Nanobody variants against a Streptomyces zinc-ribbon domain-containing protein

A helical tyrosine lies at the centre of the site that the starting nanobody covers on its target, a zinc-ribbon domain-containing protein from Streptomyces. All structures and binding outcomes here are computed, not measured.

Target sequence: MGYELRAQYAEGASPSSAGPLLEIWHMTEEGETQALCGRRLDPAAWTQPSTAWGTPAADPFCRECGVRYLRMGVG

Starting binder: EVQLVESGGGLVQPGRSLTLSCAASGFTIRYYVMGWYRQAPGKQRELVAAILADITVYADSVKGRFTISRDNAKNSIYLQMNSLRPEDTALYYCAAREPGDIEKKYWGQGTQVTVSS

Computed backbone of the complex, before any changes:
Amino acid sequence: MGYELRAQYAEGASPSSAGPLLEIWHMTEEGETQALCGRRLDPAAWTQPSTAWGTPAADPFCRECGVRYLRMGVG
Amino acid sequence: EVQLVESGGGLVQPGRSLTLSCAASGFTIRYYVMGWYRQAPGKQRELVAAILADITVYADSVKGRFTISRDNAKNSIYLQMNSLRPEDTALYYCAAREPGDIEKKYWGQGTQVTVSS
Repeated sequence: MGYELRAQYAEGASPSSAGPLLEIWHMTEEGETQALCGRRLDPAAWTQPSTAWGTPAADPFCRECGVRYLRMGVG
Repeated sequence: EVQLVESGGGLVQPGRSLTLSCAASGFTIRYYVMGWYRQAPGKQRELVAAILADITVYADSVKGRFTISRDNAKNSIYLQMNSLRPEDTALYYCAAREPGDIEKKYWGQGTQVTVSS
């Protein structure tokens, strides 16, 4: 199962707004709108590949999502 | 070709410190989830520490004693192990995975750490 990043916008902003103000990126399972941290996100929000995490393209990033994701894939 | 090469293991007395190193080649560690795992005889392999970007996690048993760090310029990660205990004795592995793939990991060969008086 794959993962992706999904945007959370500032209150009142949307992906269709001219110059939407990004608040923070979250990690979700691909196609899901609930982040690993539990926050529900807009189904129409921008997404990017999980490989963007740790780059400027995904800054800022939700720390709780990061912690939960790093603990996944226990082996 | 992807390679992870661990070093720095050895025999040490309880209470002492060791630093493990893992040099990566064939990929850039900056964009991977990097981690240290360990396996003691008769036990399952367990996560010790993992890092991506500025986020780190640790097993409860090592929190406060071990520190994972990353040097992107050297394409390497490290595990500083302080206040070592006999129960830390294990084969320590470096591992890497893509952020979007929790099942596929690349593994090093392991480096043995033995803590005994």

Numbering is sequential along each chain and follows no antibody scheme. The tyrosine, target Y69, initially meets the binder's CDR1 and CDR3 loops, while CDR2 lies against target W53 and the helical stretch from R63 to R71. Each candidate is made from and compared with the current lead, the best design so far.

R97→K, in CDR3, is predicted to boost binding. Lysine keeps arginine's hydrogen bond and packing with target Y69 but gives up its bonds to the backbone of Y69 and M72. New contacts with target M1, T51 and V74 appear elsewhere, so the slimmer side chain may let the binder settle differently. This becomes the current lead.

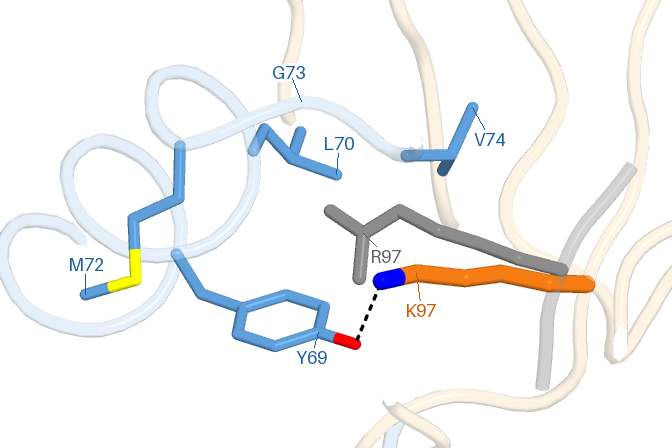
R97→K near target Y69, M72 and V74, with the old side chain gray, the new one orange and target residues blue. In every panel, a dashed line is a polar contact in that particular model; only those that persist from model to model count as bonds in the text.

V57→H + P99→W is predicted to diminish binding sharply. In the current lead, V57 of CDR2 rests on target V67, L70 and R71, and P99 of CDR3 fits against target T51 and W53. The candidate cannot be placed reliably on the target, and either larger side chain could be responsible.

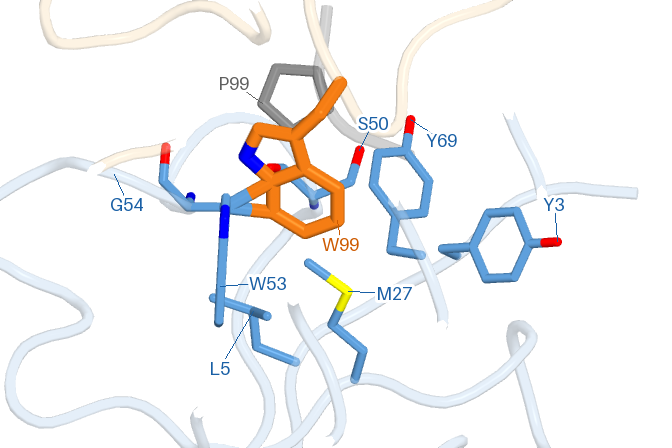
P99→W near target S50, W53 and Y69.

With V57→E, predicted binding diminishes. Glutamate retains the packing on target V67, L70 and R71 and adds a salt bridge to R71, but CDR3 loses contacts with target Y3 and Y69. The ion pair probably fails to repay the cost of putting a charge against nonpolar side chains.

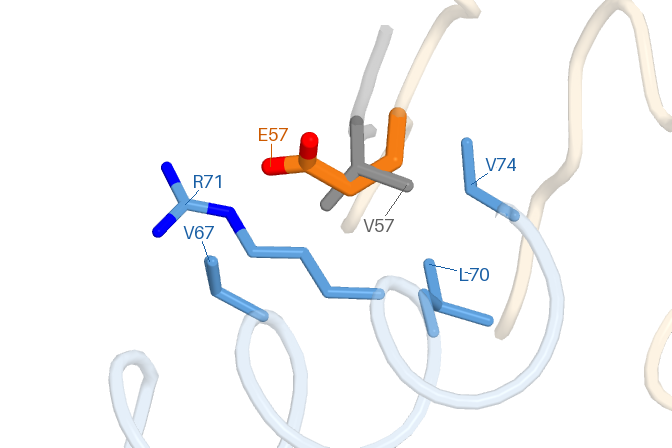
V57→E beside target V67, L70 and R71.

A53→R, in CDR2, is also expected to diminish binding. Alanine only grazes target G54, whereas arginine packs against it and pairs with target D59. However, CDR3 loses packing on target T51 and Y69, suggesting that the local gain disturbs the fit elsewhere.

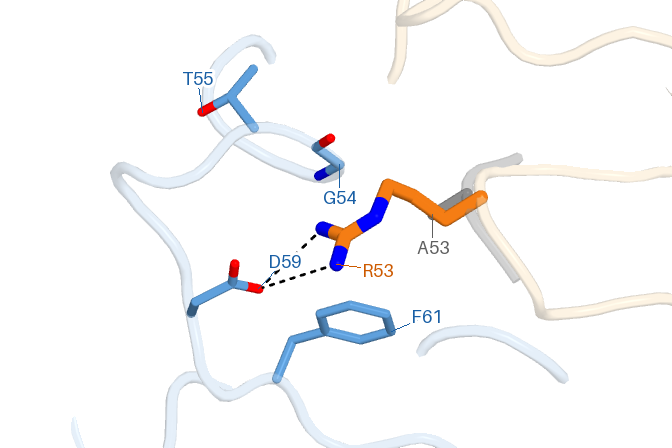
A53→R beside target G54 and D59.

For A50→W + P99→W, modelled binding diminishes greatly. The small A50 of CDR2 lies against target L70, and binder P99 against target T51 and W53. With tryptophan at both, no dependable complex emerges. Crowding is plausible, though neither change is tested alone.

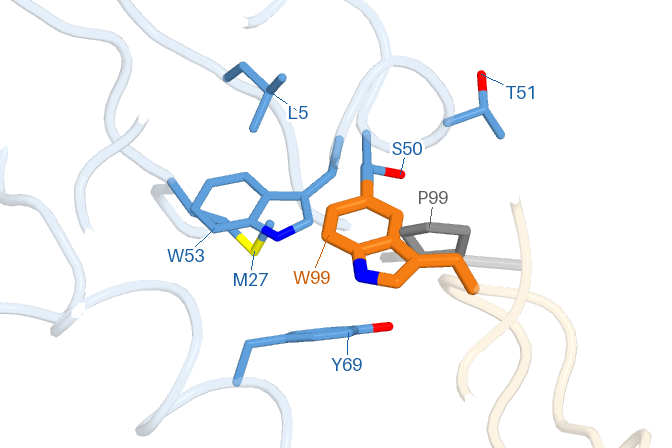
P99→W among target S50, T51, W53 and Y69.

K97→F is predicted to diminish binding. Phenylalanine cannot make lysine's hydrogen bond to target Y69 and only brushes Y69 and G73. Nearby CDR3 residues also lose their packing on target M1 and T51.

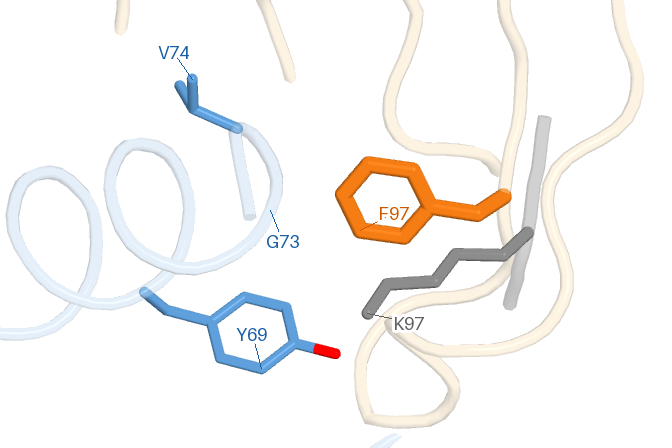
K97→F near target Y69, G73 and V74.

G100→D + K105→E, both in CDR3, strongly diminishes predicted binding. In the current lead, the G100 backbone bonds to target Y69, and K105 bonds to the backbone of target V74. The candidate has no well-defined placement, which could reflect the loss of glycine's flexibility, the charge reversal or both.

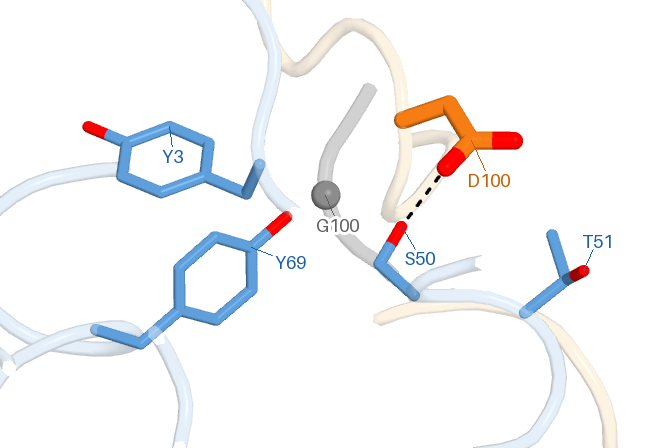
G100→D near target Y3, S50 and Y69.

L52→I, in CDR2, is predicted to diminish binding severely. Leucine leans on target W53, but its isomer yields no credible bound arrangement. Isoleucine branches closer to the backbone, so shape seems to matter here beyond hydrophobicity.

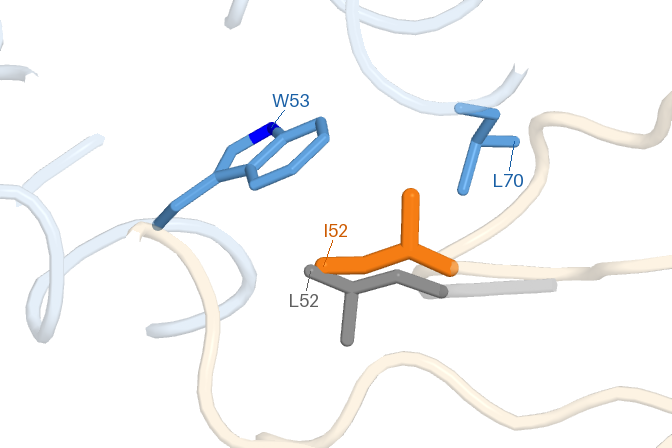
L52→I beside target W53 and L70.

Computed binding diminishes with I102→L, in CDR3. Isoleucine reaches target M1 and Y3, while leucine finds no lasting partner, and packing on target T51, Y69 and V74 is lost elsewhere. At this position, isoleucine's branching apparently fits better.

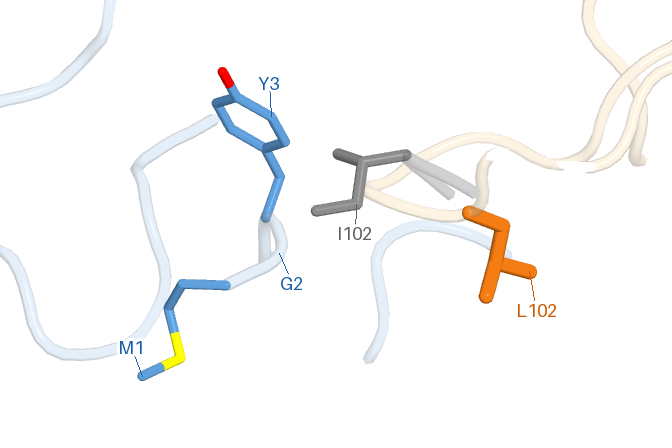
I102→L near target M1, G2 and Y3.

L52→R + Y58→T, both in CDR2, leaves predicted binding about the same. Arginine still packs against target W53 and adds hydrogen bonds to the backbone of S50 and W53, perhaps offset by binder P99 losing its bond to S50. Position 58 bonds to target R71 through its own backbone, which threonine preserves. Neither change is kept.

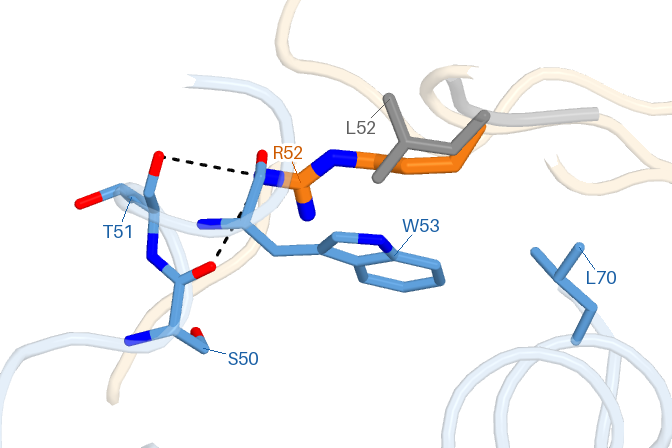
L52→R near target S50, T51 and W53.

K97→I is expected to diminish binding drastically. Isoleucine has no polar tip to replace lysine's bond to target Y69, and no reliable complex is obtained. Phenylalanine lacks that bond too and costs less, so branching near the backbone may add a penalty.

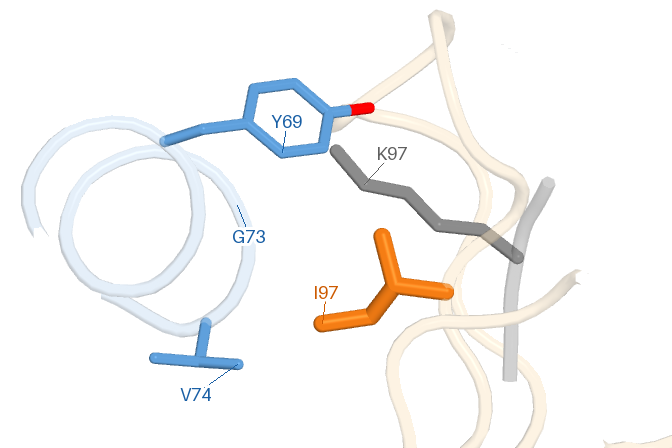
K97→I near target Y69, G73 and V74.

V57→D greatly diminishes modelled binding. Valine's seat on target V67, L70 and R71 gives way to an uncertain placement of the whole binder. Aspartate may fare worse than glutamate because its shorter chain holds the charge nearer the nonpolar patch.

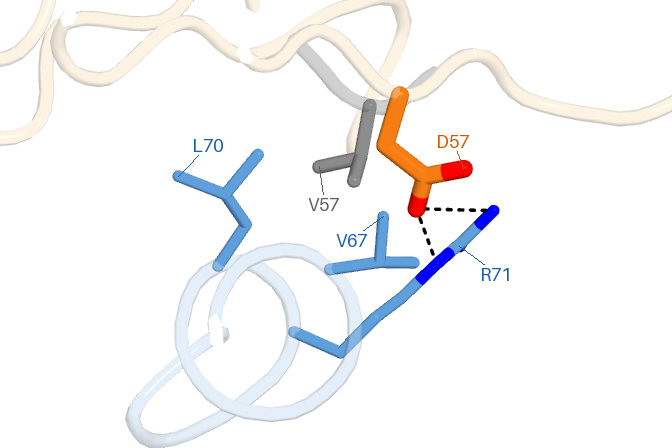
V57→D beside target V67, L70 and R71.

L52→H is predicted to boost binding strongly. Histidine keeps leucine's packing on target W53 and adds a hydrogen bond to that residue's backbone, while binder Y31 loses contact with target G54. Arginine makes a similar bond without a net gain in its paired candidate, so the compact ring may be what suits this spot. This becomes the current lead.

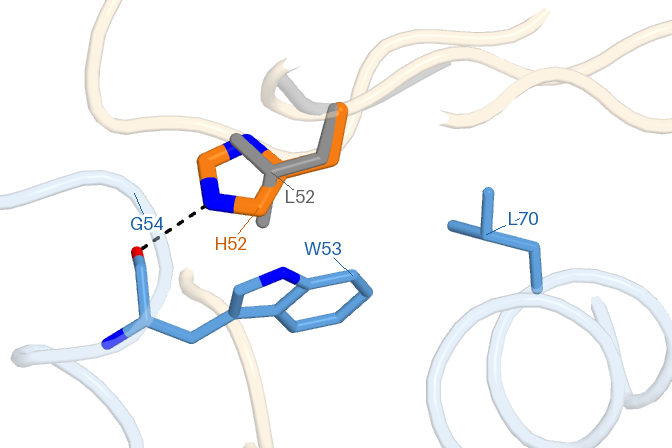
L52→H beside target W53, G54 and L70.

K97→R, a return to the starting residue, diminishes predicted binding. Both side chains bond to and lie against target Y69. With arginine, CDR3 gains contacts with target S50 and Y69, while binder E98 leaves target T51. These contacts do not clearly explain the result, but it agrees with the earlier comparison of the two residues.

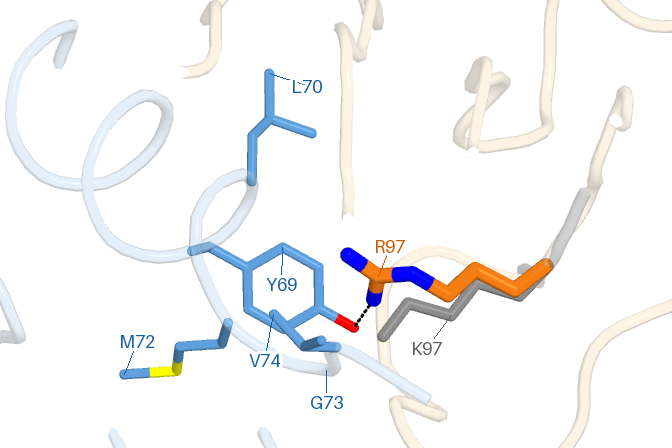
K97→R near target Y69, M72 and V74.

A50→L is predicted to diminish binding. Leucine touches target L70 just as alanine does, and nothing else shifts, so the contacts offer no explanation. The space may simply suit a small side chain.

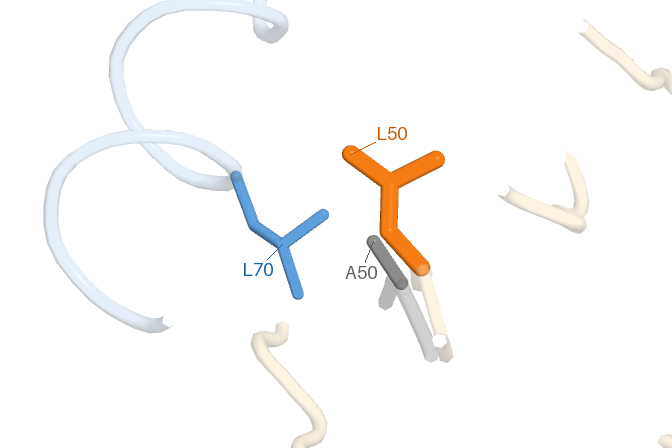
A50→L beside target L70.

With A50→Y + K97→F, expected binding diminishes steeply. Aromatic rings replace the alanine against target L70 and the lysine against target Y69 and V74, and the binder finds no convincing position. K97→F is unfavorable alone in an earlier lead, and bulk at position 50 probably compounds it.

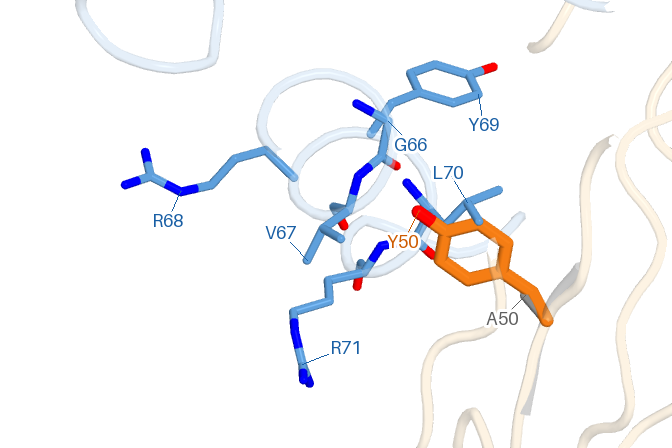
A50→Y, laid onto the earlier design's pose, near target G66, Y69 and L70.

K97→S + K104→Y, both in CDR3, is predicted to boost binding. Serine gives up lysine's contacts with target Y69 and V74. Position 104, previously without a stable partner, now packs against target G73 and forms a backbone-to-backbone hydrogen bond with V74, while binder framework residues Y37 and R45 engage target G75. Serine may make room for the target's C-terminal tail to lie along the new tyrosine, but the two effects cannot be separated. Both changes enter the current lead.

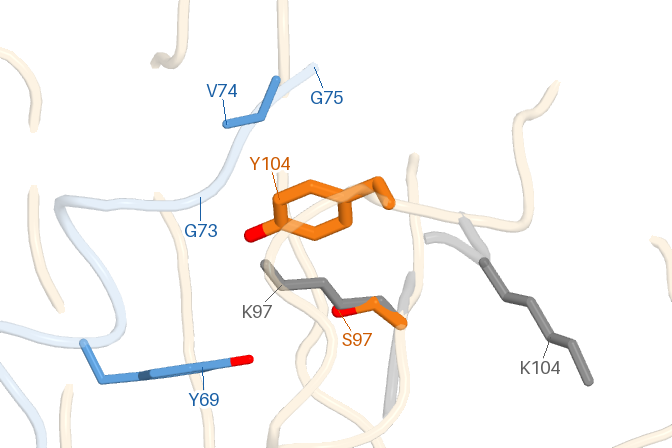
K97→S + K104→Y near target Y69, G73, V74 and G75.

D54→T + I55→L, in CDR2, has little effect on predicted binding. Position 54 loses its backbone bond to target R63, and leucine retains isoleucine's packing on target R63 and G66 but not on V67 and L70. New CDR3 contacts with target S50, T51 and W53 may compensate. The current lead stands.

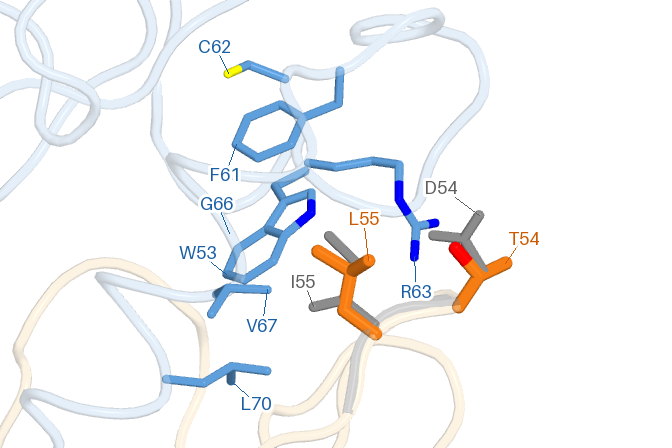
D54→T + I55→L near target R63, G66, V67 and L70.

The best design overall differs from the start by L52→H + K97→S + K104→Y, which together are predicted to boost binding greatly, and its interface is modelled with confidence.

Final binder: EVQLVESGGGLVQPGRSLTLSCAASGFTIRYYVMGWYRQAPGKQRELVAAIHADITVYADSVKGRFTISRDNAKNSIYLQMNSLRPEDTALYYCAASEPGDIEYKYWGQGTQVTVSS

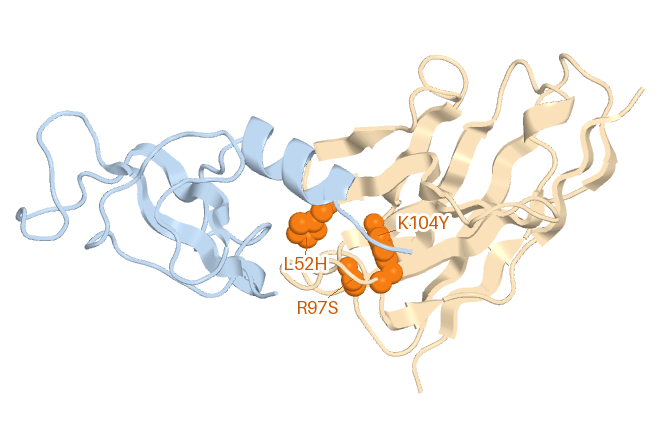
The final complex, with the target pale blue, the binder pale orange and side chains that differ from the start as orange spheres.

The predictions favor a binder that holds the target's W53 loop, the helix around Y69 and the C-terminal tail together. In CDR2, they favor histidine at 52 for packing and hydrogen bonding with target W53, a small alanine at 50 against target L70, and nonpolar side chains at 55 and 57 along the helix. In CDR3, P99, G100 and D101 supply backbone bonds to target S50 and Y69, and isoleucine at 102 packs against target Y3, Y69 and V74. Serine at 97 paired with tyrosine at 104 suits the tail, which framework residues Y37, R45 and W107 also contact. Without that pairing, lysine is the best residue tried at 97.

The predictions disfavor acidic residues at binder position 57, bulk at 50, arginine at 53, isoleucine at 52 or 97, phenylalanine at 97 and leucine at 102. Tryptophan at 99 and acidic residues at 100 and 105 are also suspect, though tested only in combinations. On this surface, side-chain shape and hydrogen bonds to the target's backbone appear to count for more than added salt bridges.